# Mutations at a nanobody's interface with a DUF6950 protein

The target was a DUF6950 family protein from Alphaproteobacteria. The site was a largely helical surface, completed by loop and strand residues, that mixed hydrophobic and polar side chains. All structures and outcomes were computed, and none came from an experiment.

Target sequence: MHLDDYLDAASRRPWIYGGGHDGWQGHDCTLFLANWAHSFGRGDPGVYRGSYATKEEAVAIIERARGLVPLIMTALVNVGWRGRDGDPQDGDIGVVVCDGIDVGAIRRGRRWIIADEHQLAHLPGNLFIRTVWHP

Starting nanobody, numbered sequentially rather than by an antibody scheme: QVQLQESGGGLVQAGGSLRLSCKASGIILSRHTNTWYRQAPGKERELVALIIGEDLTLTVDSVKGRFTISRDNVQNTVYLEMNNLKPEDTAVYYCNALDLELQRLYWGQGTQVTVSS

Predicted complex (target, then binder):
Amino acid sequence: MHLDDYLDAASRRPWIYGGGHDGWQGHDCTLFLANWAHSFGRGDPGVYRGSYATKEEAVAIIERARGLVPLIMTALVNVGWRGRDGDPQDGDIGVVVCDGIDVGAIRRGRRWIIADEHQLAHLPGNLFIRTVWHP
Amino acid sequence: QVQLQESGGGLVQAGGSLRLSCKASGIILSRHTNTWYRQAPGKERELVALIIGEDLTLTVDSVKGRFTISRDNVQNTVYLEMNNLKPEDTAVYYCNALDLELQRLYWGQGTQVTVSS
Repeated sequence: MHLDDYLDAASRRPWIYGGGHDGWQGHDCTLFLANWAHSFGRGDPGVYRGSYATKEEAVAIIERARGLVPLIMTALVNVGWRGRDGDPQDGDIGVVVCDGIDVGAIRRGRRWIIADEHQLAHLPGNLFIRTVWHP
Repeated sequence: QVQLQESGGGLVQAGGSLRLSCKASGIILSRHTNTWYRQAPGKERELVALIIGEDLTLTVDSVKGRFTISRDNVQNTVYLEMNNLKPEDTAVYYCNALDLELQRLYWGQGTQVTVSS
């Protein structure tokens, strides 16, 4: 699937923590990343899909994993994504720091794209990068 | 040199139990993400259970309530307790460990689990 087609579809996807009953009825900030990676046909990296339903539960998963990096890296590396040594490229997934907060994002051009409750937001591409993965 | 060695597989009747072990050398499992996968003949390798961090565990829905992942940090060993086994659980079971700093996966050789009806 082309990145722009995915982002267009994702912009209309309902916000549901955990993705809903079957995990595919909507997305949240991490399932936005998992759905993109899943589109590469190497399995579903959304290992917690359908296992939570509230923001508090989602936050608890991240805290027990000791951060977004361990959680996202575990999911992505196990479906064949690898760390990128160079500059981010379109379609890469990264964890970046926005206002002192780690956020998971997809690279598009000179921006980082995130899903929040109301929209896909576009963050500056020069944010501090904790790590980046490519398919 | 890093090595992961699975053991505890075998032939068991439906409804039976097995405990798989994955003993590590050359790495400290508690500093890694630890995962059990399985692969049935002609099928893709699939996730079964994992531990992230100190105590965050997950088991997939198909085995929830029947399988439990745990880790003994003193023995540097990860376990998969499998109860109420079904013929569809028949597969080669693999453990892996993910080094979060190097982003490197280490795989075991696998142990066969065969569940007869």

The binder's CDR2 loop lay against target Val47, Tyr48 and the stretch from Ile61 to Thr74, while CDR3 covered Pro70, Met73 and Val77. Each candidate was made from, and compared with, the best design so far.

## 1. Ile28 to Thr, Leu105 to Pro

Mutating binder Ile28 to Thr and Leu105 to Pro gave a far poorer predicted binder. Leu105 had rested on target Val77, whereas Ile28 had no stable contact. Proline may have distorted the CDR3 backbone, but no reliable complex was obtained and neither mutation was isolated.

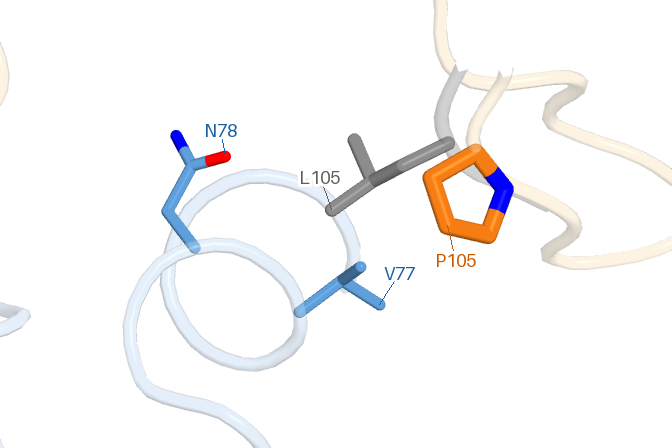
Leu105 to Pro, with the old side chain gray, the new one orange, and target Val77 and Asn78 blue. In every panel, a dashed line is a polar contact in that particular model; the text counts only contacts that most of the models share.

## 2. Thr33 to Val, Gln103 to Glu, Leu105 to Pro

Thr33 to Val, Gln103 to Glu and Leu105 to Pro were together predicted to impair binding severely. Binder Gln103 had hydrogen-bonded to target Thr131, Trp133 and the Gly83 backbone. Glutamate lacks the amide's donor group and might break that network, though the pose was uncertain and the other mutations could have contributed.

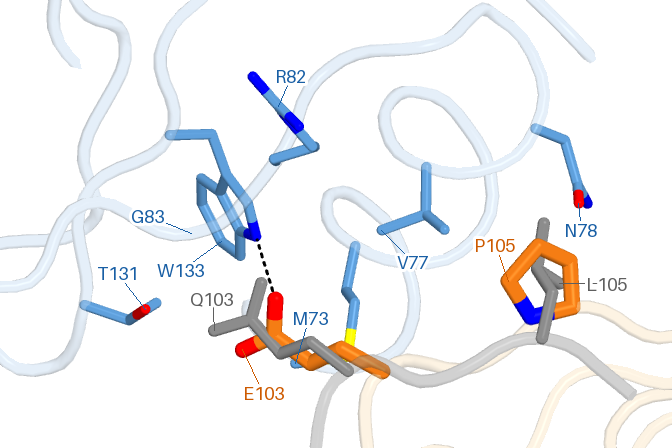
Gln103 to Glu and Leu105 to Pro, with target Met73, Val77, Gly83, Thr131 and Trp133.

## 3. Ile52 to Leu

Ile52 to Leu left predicted binding about the same and was not kept. Leucine still met target Ala65, Pro70 and Leu71 but not Thr74, and binder Glu54 stopped packing against target Arg66. The patch appeared to accept either aliphatic isomer.

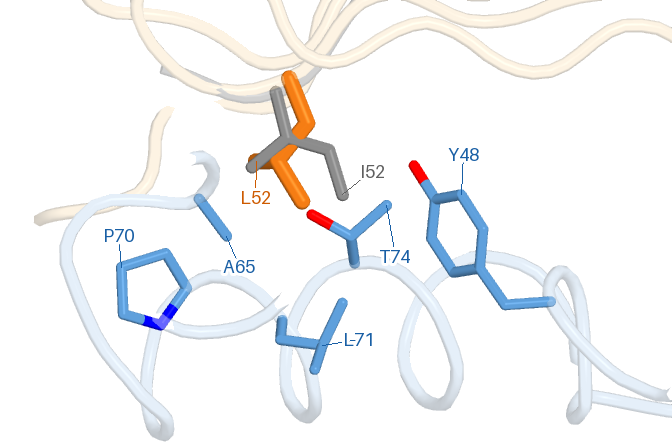
Ile52 to Leu among target Ala65, Pro70, Leu71 and Thr74.

## 4. Ile52 to Phe, Asp99 to Ser, Gln103 to Glu

The candidate with Ile52 to Phe, Asp99 to Ser and Gln103 to Glu was far inferior by the score. It could not be placed with confidence. Binder Asp99 had only grazed target Met73, so crowding at position 52 or disrupted hydrogen bonding at 103 seemed likelier causes.

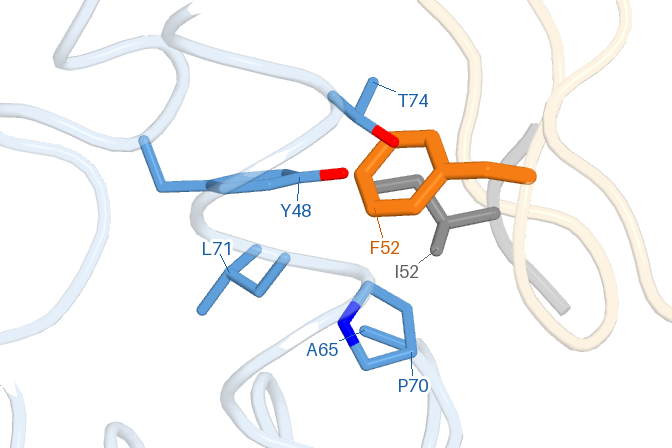
Ile52 to Phe among target Tyr48, Ala65, Pro70 and Leu71.

## 5. Leu98 to Ala

Leu98 to Ala made a much poorer predicted binder, with no dependable pose. The leucine had covered target Met73, Thr74 and Val77. Alanine's methyl group was probably too short to span that helical surface.

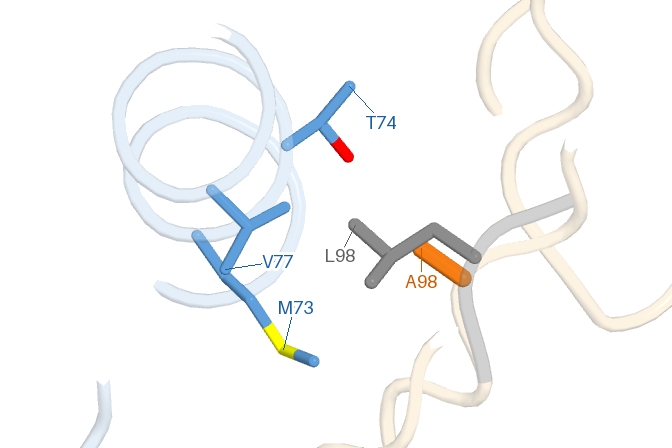
Leu98 to Ala opposite target Met73, Thr74 and Val77.

## 6. Leu58 to Met

Leu58 to Met was predicted to improve binding and was carried forward. Methionine touched target Val47 and Tyr48, as leucine had, while binder Glu54 lost its packing against target Arg66. The longer, more flexible side chain may have fitted better, but the contacts alone did not explain the gain.

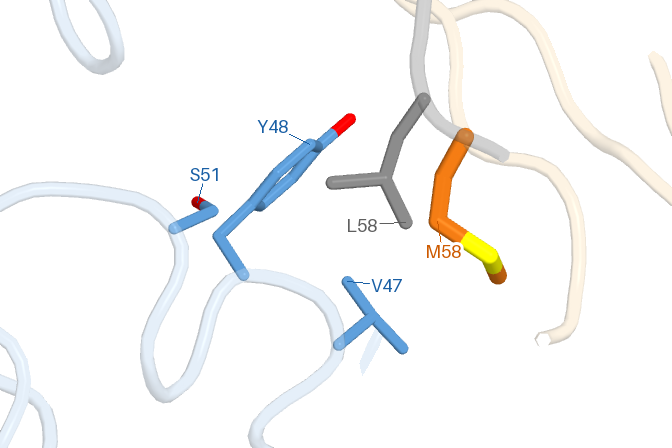
Leu58 to Met beside target Val47, Tyr48 and Ser51.

## 7. Thr33 to Val

Thr33 to Val was inferior by the score. Valine, similar in shape but without a hydroxyl, stayed against target Thr74 and lost the hydrogen bond to it. That bond apparently mattered more than the contacts gained elsewhere with target Val47 and Asn78.

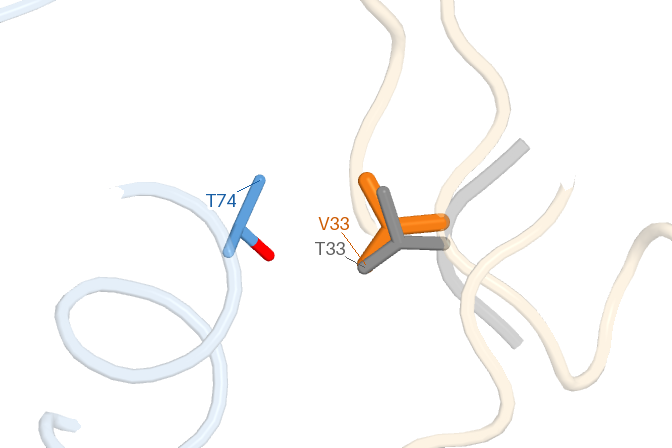
Thr33 to Val next to target Thr74.

## 8. Leu56 to Tyr

Changing Leu56 to Tyr produced a poorer predicted binder. Leucine had nestled among target Tyr48, Ile61, Arg64 and Ala65, whereas tyrosine reached only Tyr48 and Arg64. Binder Asp55 also lost its backbone hydrogen bond to target Arg64, suggesting that the bulky ring shifted the loop.

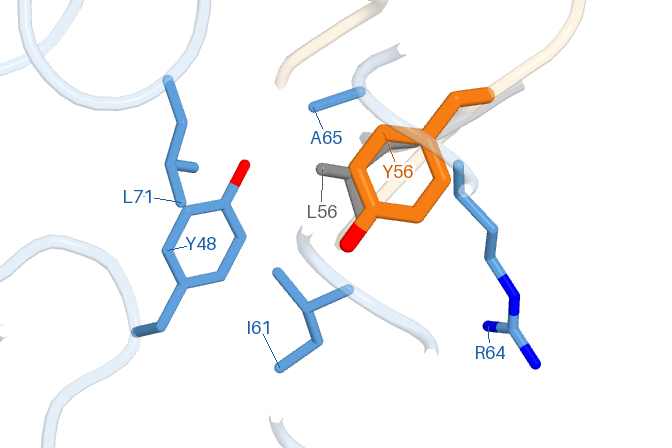
Leu56 to Tyr with target Tyr48, Ile61, Arg64 and Ala65.

## 9. Ile52 to Leu, Glu54 to Val, Leu105 to Ile

The combination of Ile52 to Leu, Glu54 to Val and Leu105 to Ile was superior by the score and became the best design so far. Binder position 54 traded a salt bridge with target Arg66 for packing against it and a main-chain hydrogen bond with Arg64. Binder Leu52 met target Ala65 and Pro70, leaving Thr74 to binder Leu50, and Ile105 stayed on target Val77. Ile52 to Leu had been neutral earlier, which made position 54 a plausible but unproven source of the gain.

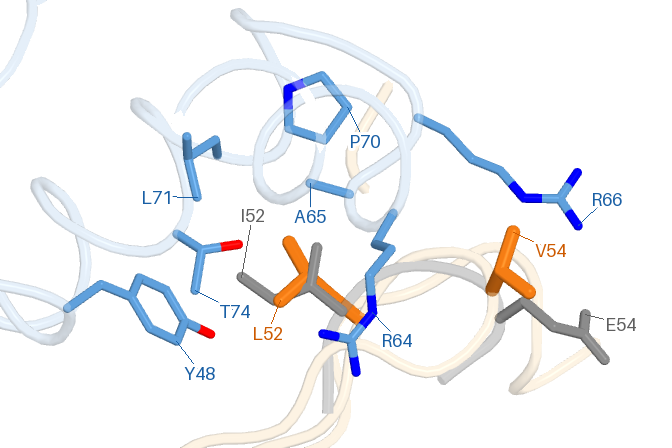
Ile52 to Leu and Glu54 to Val, with target Arg64, Ala65, Arg66 and Pro70.

## 10. Gly53 to Arg, Leu56 to Pro, Asp99 to Ser

Gly53 to Arg, Leu56 to Pro and Asp99 to Ser were predicted to impair binding greatly, and the pose was unresolved. Binder Gly53 had lightly brushed target Arg64, Ala65 and Arg66, where an arginine could face crowding and charge repulsion. Proline may also have removed the packing supplied by Leu56.

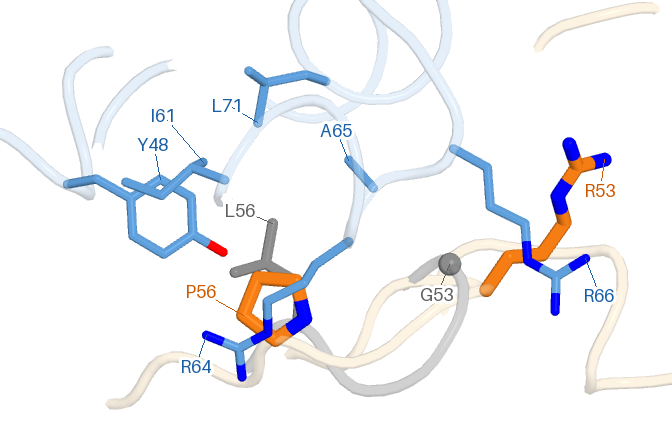
Leu56 to Pro and Gly53 to Arg, laid onto the earlier design's pose, with target Tyr48, Ile61, Arg64 and Arg66.

## 11. Thr33 to Ile, Asp55 to Thr, Asp99 to Thr

With Thr33 to Ile, Asp55 to Thr and Asp99 to Thr, the nanobody was a far poorer predicted binder. No trustworthy complex emerged. The mutations removed both the hydroxyl that bonded to target Thr74 and the charge that paired with Arg64, and either loss could have mattered.

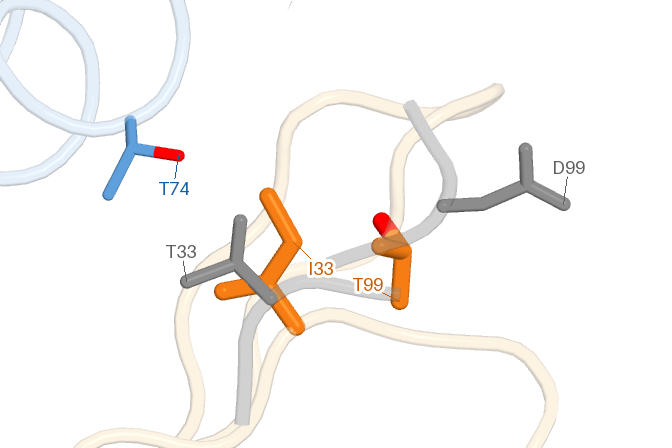
Thr33 to Ile and Asp99 to Thr, with target Thr74.

## 12. Thr33 to Val, Met58 to Leu, Ile105 to Pro

Combining Thr33 to Val, Met58 to Leu and Ile105 to Pro proved far inferior by the score. Valine at 33 and leucine at 58 had each been the less favored option in single comparisons. Like the earlier candidates with Pro105, this one had no well-defined binding mode.

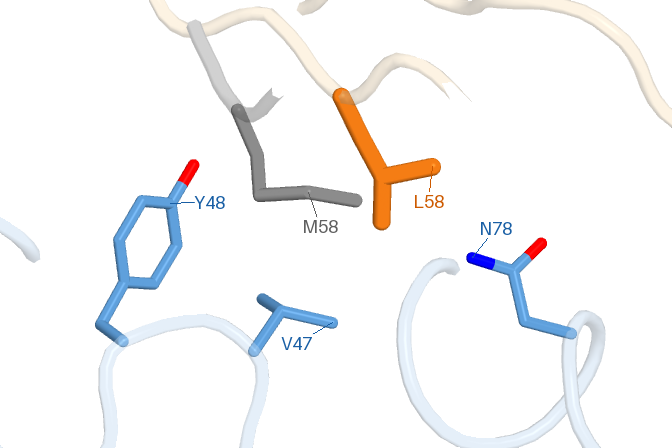
Met58 to Leu with target Val47, Tyr48 and Asn78.

## 13. Leu56 to Ser

Leu56 to Ser was predicted to impair binding sharply. Serine retained contact with target Arg64 but lost Tyr48, Ile61 and Ala65, and the salt bridge from binder Asp55 disappeared. A small polar side chain presumably left this mostly hydrophobic pocket unfilled.

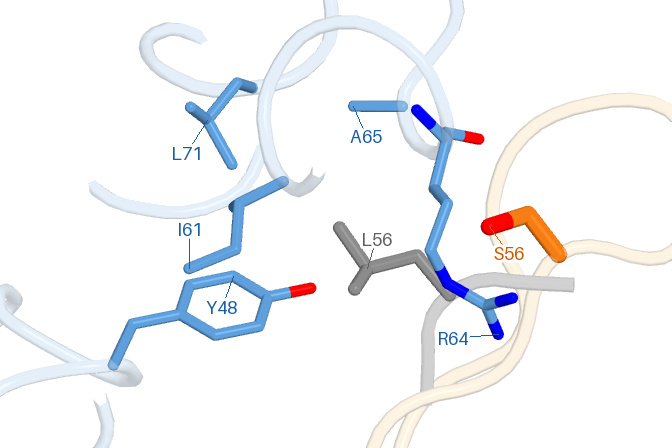
Leu56 to Ser among target Tyr48, Ile61, Arg64 and Ala65.

## 14. Leu98 to Ile

Leu98 to Ile yielded a much poorer predicted binder. Leucine had pressed against target Met73 and Val77, but isoleucine only skimmed Val77 and Asn78. Binder Gln103 lost its hydrogen bond to target Trp133, and binder Leu50 left target Thr74. Shape thus seemed to matter beyond hydrophobicity, since isoleucine branches closer to the backbone.

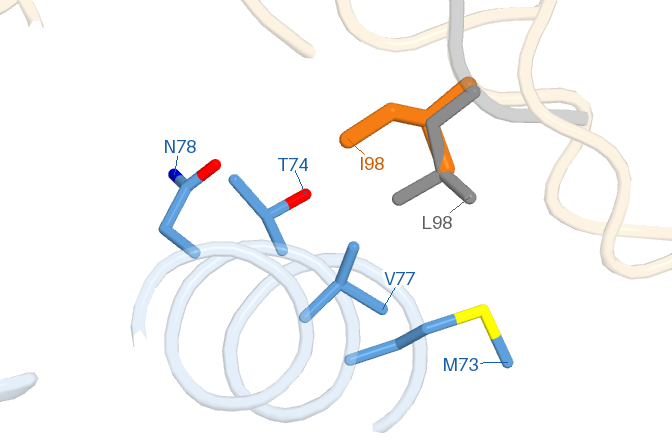
Leu98 to Ile opposite target Met73, Thr74, Val77 and Asn78.

## 15. Leu56 to Phe, Met58 to Leu, Leu98 to Gln

The candidate carrying Leu56 to Phe, Met58 to Leu and Leu98 to Gln was far inferior by the score, and its placement was uncertain. It replaced two leucines already found to be sensitive and undid an earlier gain, so all three mutations were plausible contributors.

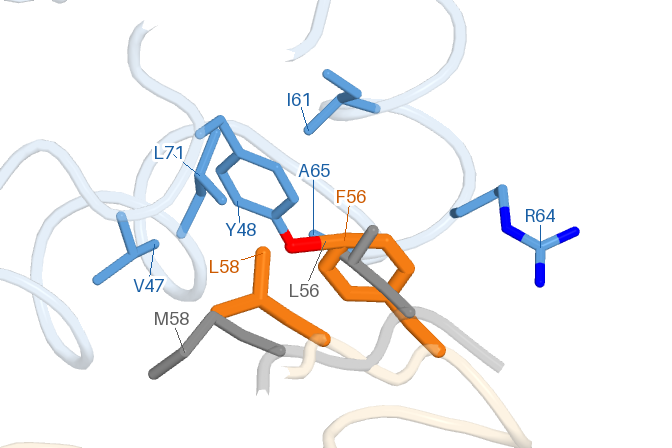
Leu56 to Phe and Met58 to Leu, with target Val47, Tyr48, Ile61 and Arg64.

## 16. Thr57 to Ser, Leu100 to Tyr

Thr57 to Ser with Leu100 to Tyr gave a better predicted binder, and both were kept. Binder Thr57 had made a backbone hydrogen bond to target Tyr48, which serine scarcely contacted. Tyrosine lay on target Pro70 and Met73, as leucine had. Aromatic rings often pack well against proline and methionine, a possible explanation, although the mutations were not separated.

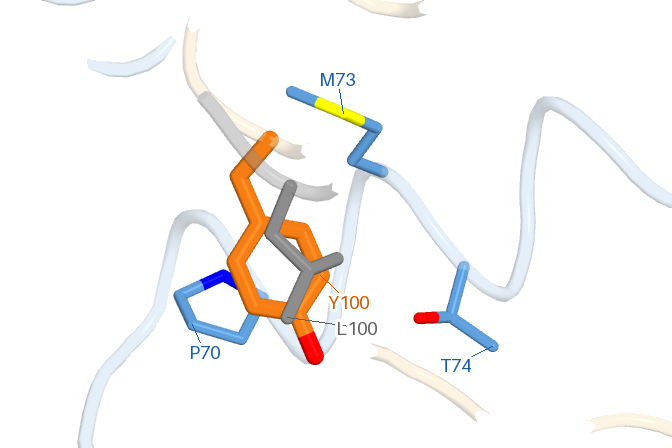
Leu100 to Tyr beside target Pro70, Met73 and Thr74.

## 17. Leu50 to Tyr, Leu52 to Tyr, Tyr100 to Phe

Leu50 to Tyr, Leu52 to Tyr and Tyr100 to Phe were predicted to impair binding heavily, leaving no convincing pose. The leucines had sat against target Thr74, Ala65 and Pro70, where two rings may not have fitted. The effect of removing the hydroxyl at binder position 100 remained unknown.

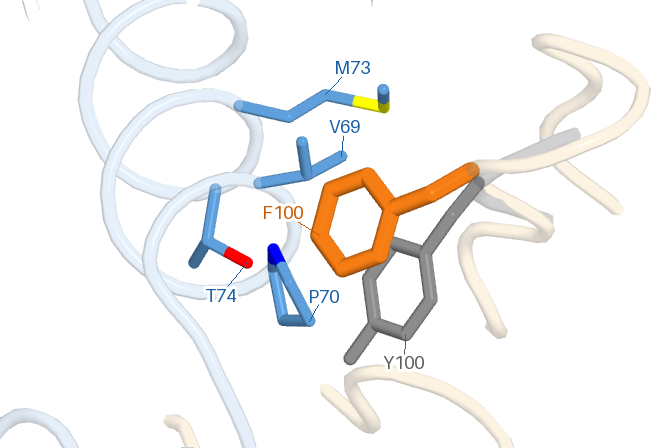
Tyr100 to Phe, laid onto the earlier design's pose, with target Val69, Pro70, Met73 and Thr74.

## Final design and interface preferences

Candidate 16 was the best overall, a far better predicted binder than the start, with a confidently modelled interface. It carried Ile52 to Leu, Glu54 to Val, Thr57 to Ser, Leu58 to Met, Leu100 to Tyr and Leu105 to Ile.

Final sequence: QVQLQESGGGLVQAGGSLRLSCKASGIILSRHTNTWYRQAPGKERELVALILGVDLSMTVDSVKGRFTISRDNVQNTVYLEMNNLKPEDTAVYYCNALDYELQRIYWGQGTQVTVSS

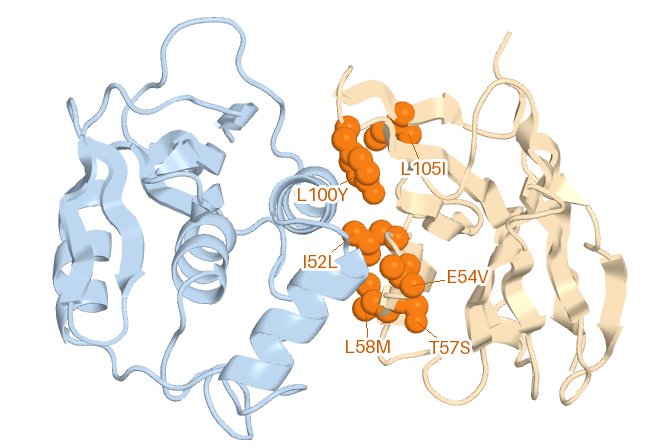
The final complex, with the target pale blue, the binder pale orange and side chains that differ from the start as orange spheres.

The predictions favored closely fitted hydrophobic side chains on the binder: Leu56 among target Tyr48, Ile61 and Ala65, Leu98 on Met73 and Val77, and Met58 on Val47 and Tyr48. Binder position 52 accepted leucine or isoleucine, while Val54 and Tyr100 were favored only as parts of combinations. Among polar contacts, the hydrogen bond from binder Thr33 to target Thr74 had the most direct support. The best design also retained binder Asp55 against target Arg64, and binder Gln103 against target Gly83, Thr131 and Trp133.

The predictions disfavored a small polar or aromatic residue at binder position 56, a shorter or beta-branched one at 98, and loss of the hydroxyl at 33. Evidence from combined mutations also argued, less firmly, against proline at 56 or 105, aromatic rings at 50 or 52, arginine at 53 and glutamate at 103.